Client: The target is bacterial 1-deoxy-D-xylulose-5-phosphate synthase, or possibly one domain of it: MMKSKIMYIECKKEELVGEARIGRVTFSKSMRSIYYNGKTFKTLKGTGFKSNYFDVDTGEHYWISGCRKDGADRLYGERLPIYIDEDIQEEYWRNIRNLPKMVGTTIINSRK

The starting binder is a nanobody, numbered sequentially like the target: EVQLVESGGGLVQAGGSLRLSCVASGITLSSFMTAWYRQPPGNERDWVATIAGDGTNYADSVKGRFTVSRDNAKNTLYLQMNSLEPEDTATYYCWDNFGNIWGQGTLVTVSS

Consultant: Every structure and every change in binding here comes from prediction, not measurement.

Client: In the first trial, does changing the binder's Ser31 to Asp weaken the interaction with the target?

Consultant: Yes, it weakens the predicted interaction. Ser31, in CDR1, only grazes the target's Met31, and with Asp the binder has no reliable placement. A negative charge may be unwelcome beside that hydrophobic side chain, though so faint a contact explains little. The starting design remains our reference, the best design so far.

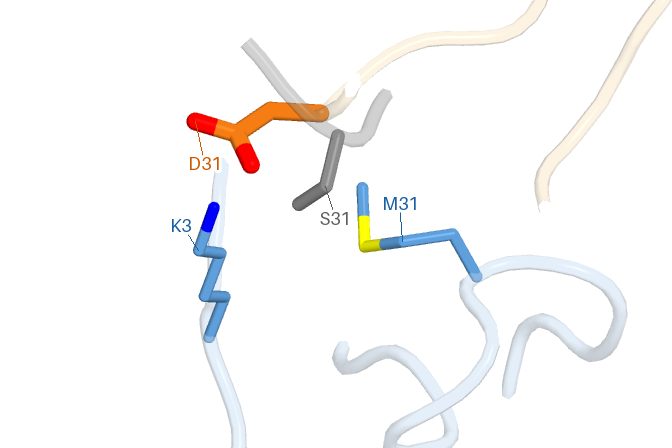
Ser31 to Asp near the target's Lys3 and Met31, with the old side chain in gray, the new one in orange and target residues in blue. Only one of the repeated predictions is pictured each time, with dashes for its possible hydrogen bonds; the text follows the consensus of the predictions, so the two can differ.

Client: Asn57 to Trp, Phe98 to Trp and Asn100 to Glu together: good idea or bad idea for binding?

Consultant: Bad idea; predicted binding drops. In the reference, Asn57 in CDR2 rests against the target's Lys45, and Phe98 in CDR3 against its Lys5. Asn100, also in CDR3, hydrogen-bonds with the target's Ser65, Gly66 and Arg68. The variant cannot be placed with confidence. Added bulk or disrupted hydrogen bonds could be responsible, but I cannot single out an edit.

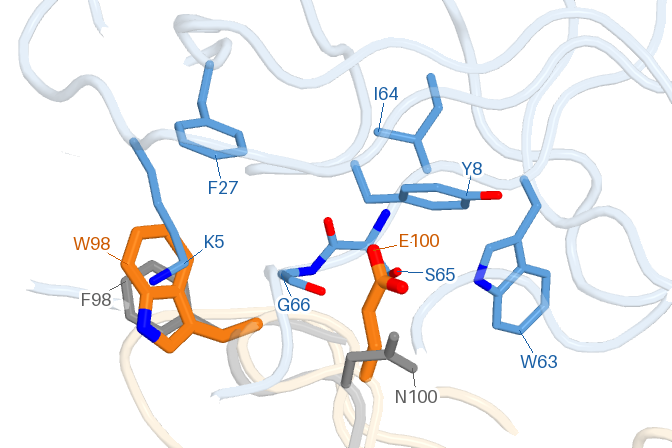
Asn100 to Glu and Phe98 to Trp, overlaid on the reference pose, with target residues including Lys5, Phe27, Ser65 and Gly66.

Client: Tell me plainly whether Gly55 to Asn helps or harms binding.

Consultant: It harms predicted binding. Gly55, in CDR2, just brushes the target's Arg32, and with Asn no dependable pose emerges. That marginal contact does not explain the loss. We keep the starting design.

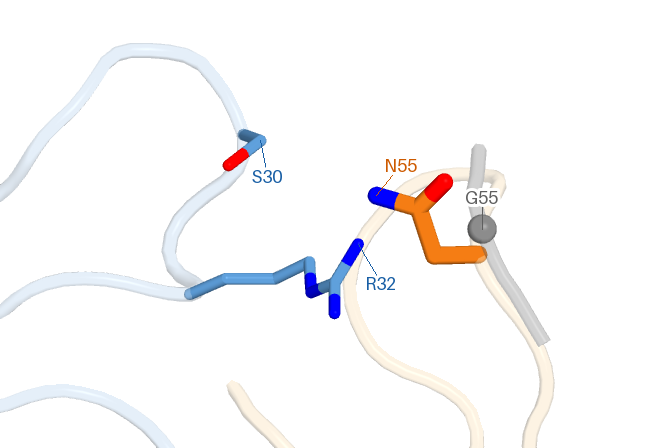
Gly55 to Asn beside the target's Ser30 and Arg32.

Client: Tell me what Asn97 to Phe does to affinity for the target.

Consultant: It raises predicted affinity. Asn97, in CDR3, hydrogen-bonds to the target's Asn52 and the backbone of its Ile64. Phe gives up those bonds and nestles among the target's Met7, Phe27, Tyr53, Ile64 and Ser65, keeping a backbone-to-backbone hydrogen bond with Gly66. This largely hydrophobic pocket probably suits a ring better than a small amide.

The binder also shifts. Its Phe98 now reaches the target's Met7 and Phe27, and its Trp102 meets the target's Trp63, while its Asn100 lets go of the target's Gly66. This variant becomes the reference.

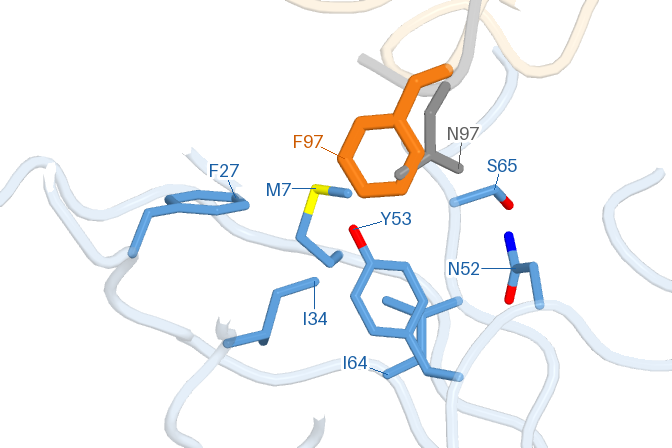
Asn97 to Phe among the target's Met7, Phe27, Ile34, Asn52, Tyr53, Ile64 and Ser65.

Client: With Phe97 in place, does the Gly55 to Asn variant retain less affinity than the reference?

Consultant: No, it is expected to retain about the same. Gly55 has no steady partner here, and Asn only skims the target's Ser30 and Arg32, while the binder's framework Glu44 loses contact with the target's Phe49. The edit is not kept, but it shows that one substitution can fare differently in different backgrounds.

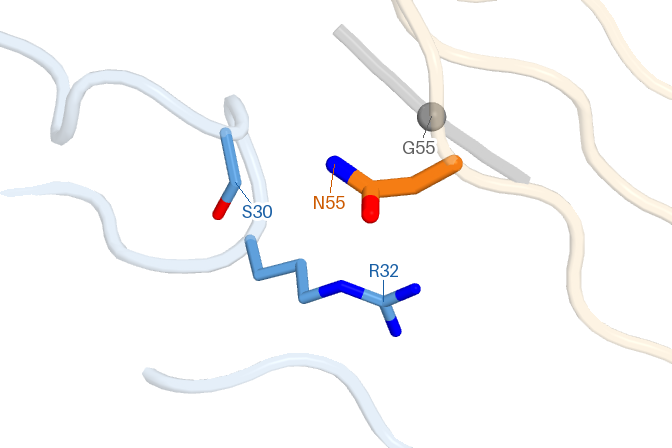
Gly55 to Asn, with the target's Ser30 and Arg32.

Client: Does Phe98 to Asp weaken the interaction?

Consultant: No, the modelled interaction is essentially unaffected. Phe98 lies against the target's Lys5, Met7, Phe27 and Met31, and Asp trades that packing for a salt bridge with Lys5. The pose moves, bringing the binder's Phe32 onto the target's Phe27 but costing contacts with the target's Phe49, Trp63 and Ile64. Gains and losses seem to cancel, and the reference keeps Phe98.

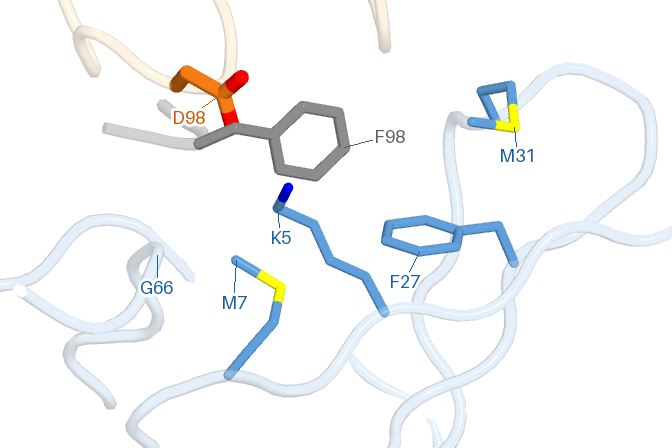
Phe98 to Asp, with the target's Lys5, Met7, Phe27, Met31 and Gly66.

Client: How about Phe32 to Leu, Gly55 to Asn and Asn57 to Asp: good idea or bad?

Consultant: Good idea; predicted affinity rises sharply. Asn57 merely leans on the target's Arg32, whereas Asp forms a salt bridge with it. Asn55 settles against the target's Ser30, and Leu32, in CDR1, gives up the contact Phe makes with the target's Met31. Pairing a carboxylate with a positively charged arginine is a plausible source of the gain, but this trial does not isolate it. All three edits enter the reference.

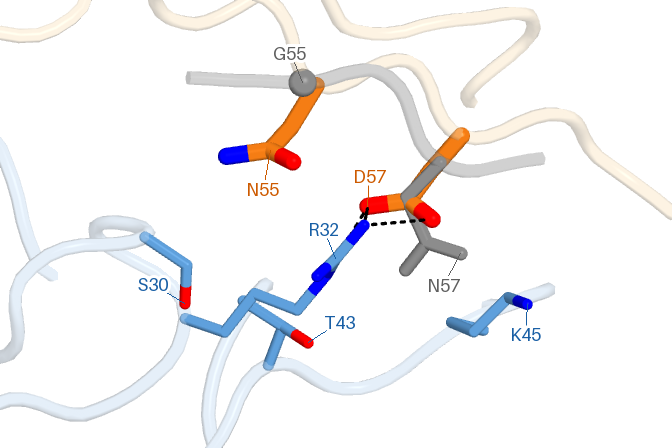
Asn57 to Asp and Gly55 to Asn near the target's Ser30, Arg32, Thr43 and Lys45.

Client: Plainly, does Asn55 to Asp help or harm?

Consultant: Neither, really; computed binding holds steady. Both side chains sit against the target's Ser30, and the binder's Asp57 adds some packing on the target's Arg32. The new charge forms no salt bridge of its own, which may be why it brings no benefit. Asn55 stays.

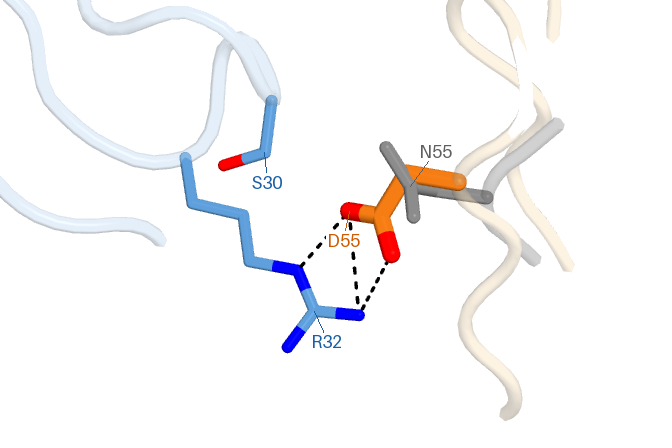
Asn55 to Asp beside the target's Ser30 and Arg32.

Client: Tell me what Met33 to Leu, Asp57 to Ser and Tyr58 to Trp do to affinity.

Consultant: They lower predicted affinity greatly. Leu33, in CDR1, touches the target's Met31 just as Met does, and neither Tyr nor Trp at CDR2 position 58 holds a steady contact. Ser57, however, loses the salt bridge to the target's Arg32. That is my leading suspect, although the other edits could contribute. A new contact between the binder's Glu44 and the target's Lys50 does not compensate, and the reference stands.

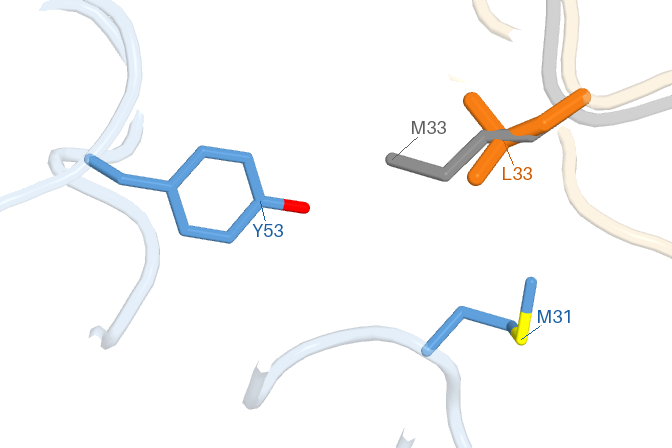
Met33 to Leu, with the target's Met31 and Tyr53.

Client: Does a variant with Ala52 to Phe, Thr56 to Asp and Asn100 to Tyr retain less affinity than the reference?

Consultant: Yes, it is predicted to retain far less. In CDR2, Ala52 sits against the target's Met31 and Thr56 lightly touches its Arg32. The binder's Asn100 hydrogen-bonds to the target's Ser65 and, through its own backbone, to Arg68. The variant has no trustworthy pose. Large rings may crowd places where small residues fit, but the blame cannot be divided. None of these edits is kept.

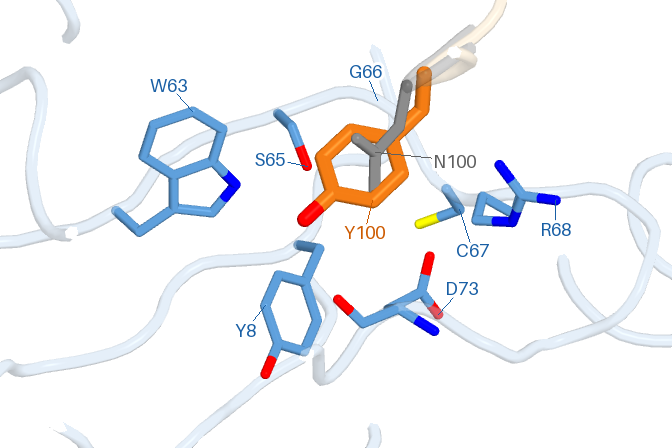
Asn100 to Tyr, overlaid on the reference pose, with target residues including Trp63, Ser65, Gly66 and Arg68.

Client: Does Phe97 to Asp weaken the interaction?

Consultant: Yes, the predicted interaction is far weaker. The edit removes the ring that lies against the target's Met7, Phe27, Tyr53 and Ile64, and the binder's placement becomes uncertain. Burying a carboxylate among such residues would mean stripping away its water with little in return, which probably adds to the cost of lost packing. Phe97 stays.

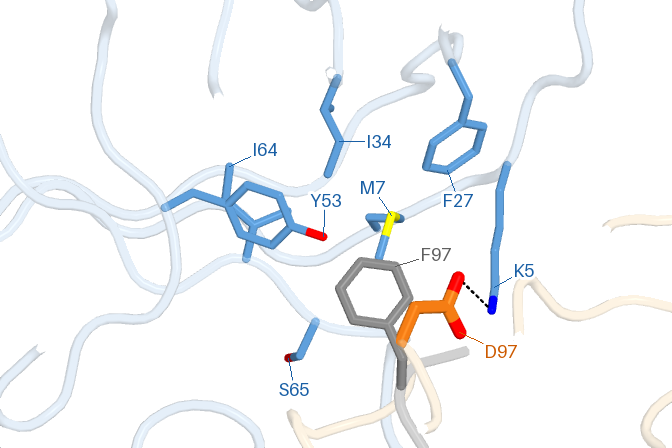
Phe97 to Asp among target residues including Met7, Phe27, Tyr53 and Ile64.

Client: Trp95 to Ile, Phe98 to Trp and Gly99 to Ile, all in CDR3: good idea or bad?

Consultant: Bad idea; computed binding falls steeply. In the reference, Trp95 lies on the target's Trp63 and Ser65, Phe98 covers the patch around the target's Met7 and Phe27, and Gly99 grazes the target's Cys67 and Arg68. No convincing pose emerges for the variant. Lost aromatic packing, crowding or a less flexible loop could each matter, and the trial cannot separate them. The reference is unchanged.

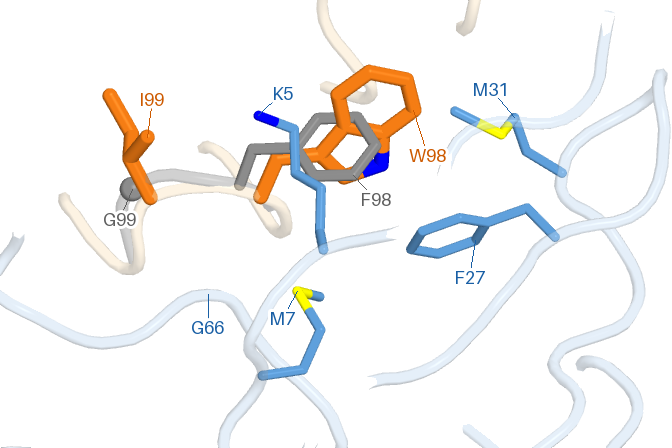
Phe98 to Trp and Gly99 to Ile, overlaid on the reference pose, with the target's Lys5, Met7, Phe27, Met31 and Gly66.

Client: Tell me plainly whether Phe97 to Val helps or harms.

Consultant: It harms predicted binding severely. Val keeps the backbone hydrogen bond to the target's Gly66 but none of the ring's packing. The binder shifts, so its Ala52 leaves the target's Met31 and its Asp57 loses the salt bridge to the target's Arg32. Val is hydrophobic but apparently too short for the pocket, and the effects reach as far as CDR2. We keep Phe.

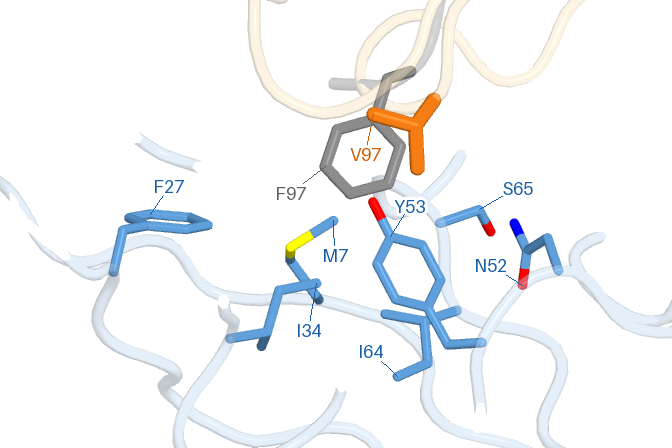
Phe97 to Val among target residues including Met7, Phe27, Tyr53 and Ile64.

Client: What do Phe97 to Tyr, Phe98 to Arg and Gly99 to Glu do to affinity?

Consultant: They lower expected affinity by a wide margin. Both phenylalanines contact the target's Met7 and Phe27 in the reference, while Gly99 hardly touches the target. The variant cannot be positioned reliably. Arg98 might be repelled by the target's Lys5, the hydroxyl of Tyr97 might suit the pocket poorly, or Glu99 might strain the loop. All three are set aside.

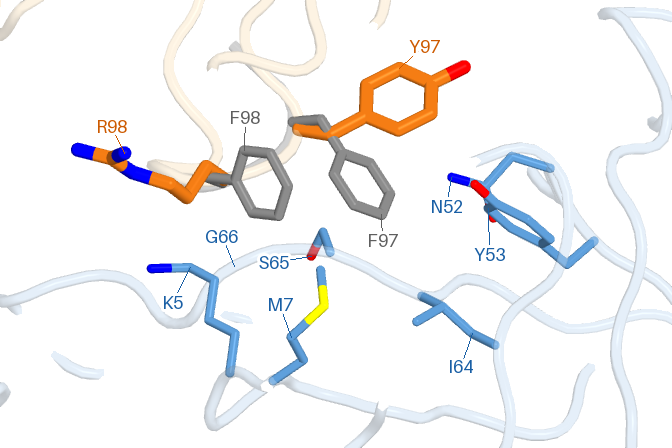
Phe97 to Tyr and Phe98 to Arg, with target residues including Lys5, Met7, Tyr53 and Ile64.

Client: Does the Thr34 to Leu variant retain less affinity than the reference?

Consultant: No, it is predicted to hold more. Neither Thr nor Leu at this CDR1 position makes steady contact with the target, so the contacts do not explain the gain. Leu may improve the nanobody's own packing and support its loops, but that is conjecture. Leu34 joins the reference.

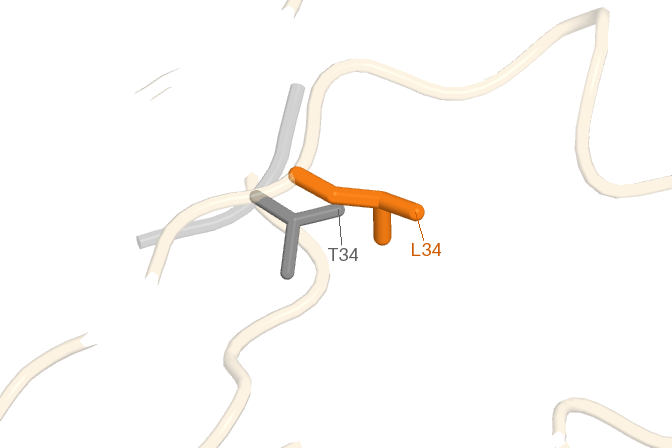
Thr34 to Leu, with no target residue close enough to be drawn.

Client: Does Phe97 to Ile weaken the interaction?

Consultant: Yes, it weakens the modelled interaction greatly. Phe97 still occupies the pocket lined by the target's Met7, Phe27, Tyr53 and Ile64 in this reference, whereas the Ile variant has no dependable pose. As with Val, a branched aliphatic side chain seems unable to match the reach and flat shape of the ring. The edit is dropped.

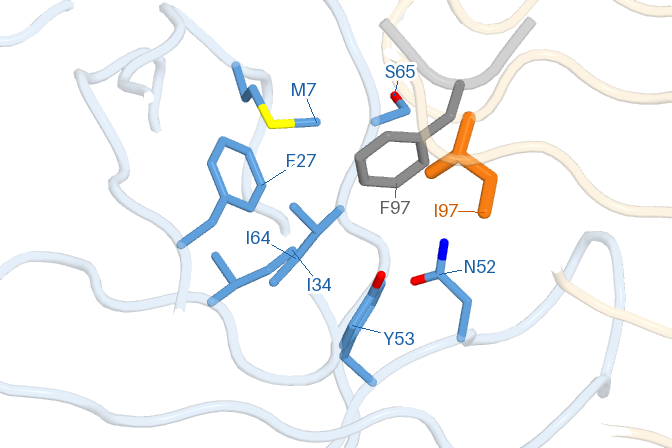
Phe97 to Ile among target residues including Met7, Phe27, Tyr53 and Ile64.

Client: Phe97 to Tyr on its own: good idea or bad idea for binding?

Consultant: Bad idea; predicted binding drops, though less than with Ile. Tyr preserves the ring's packing partners and the backbone bond to the target's Gly66, and even adds a hydrogen bond to the backbone of the target's Ile64. Those contacts do not account for the loss. Perhaps burying the hydroxyl costs more than its bond repays. Phe97 stays.

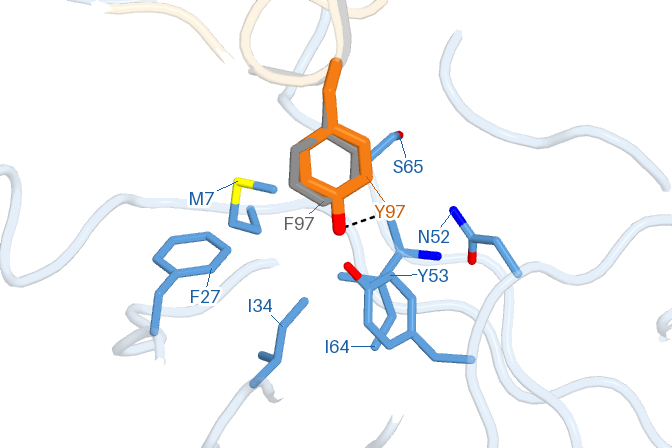
Phe97 to Tyr among target residues including Met7, Phe27, Tyr53, Ile64 and Ser65.

Client: Which design comes out best overall?

Consultant: The one combining Phe32 to Leu, Thr34 to Leu, Gly55 to Asn, Asn57 to Asp and Asn97 to Phe. It is predicted to bind far better than the starting design, with a confidently modelled interface. Its sequence is: EVQLVESGGGLVQAGGSLRLSCVASGITLSSLMLAWYRQPPGNERDWVATIAGDNTDYADSVKGRFTVSRDNAKNTLYLQMNSLEPEDTATYYCWDFFGNIWGQGTLVTVSS

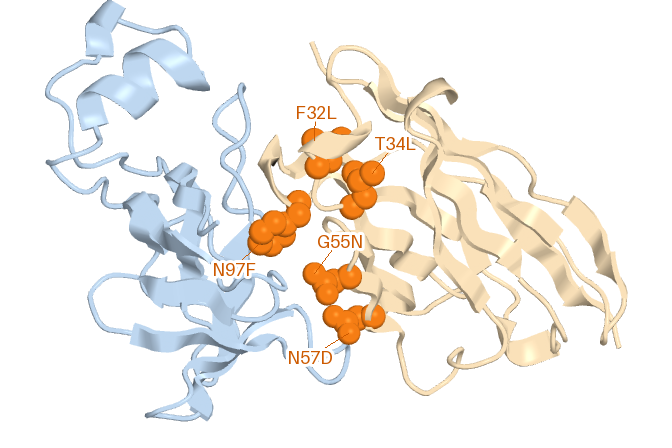
The whole final complex, with the target in pale blue, the binder in pale orange and the side chains that differ from the start as orange spheres.

Client: So what does this target want from a binder?

Consultant: The predictions most clearly favor Phe at binder position 97, filling the pocket formed by the target's Met7, Phe27, Tyr53, Ile64 and Ser65. They also favor designs with Asp57 paired to the target's Arg32, though that evidence comes from combined edits, and Leu34, which needs no direct contact to help.

Around these, the favored design keeps aromatic Trp95 against the target's Trp63, and small, polar Asn100 bonded to the target's Ser65 and Arg68. Its Met33 and Ala52 meet the target's Met31, while its framework Glu44 and Trp47 rest on the target loop containing Lys45 and Phe49. There is some freedom at binder position 98, where Phe and Asp fare alike in the background tried, and at 55, which accepts Asn or Asp.

The predictions argue against Asp, Val or Ile at binder position 97, and less strongly against Tyr or Asn there. Asp31 is disfavored in the starting binder. So, in their own trials, are combinations that remove the Asp57 salt bridge or put larger side chains at binder positions 52, 98, 99 or 100, although no single edit in those groups can be blamed.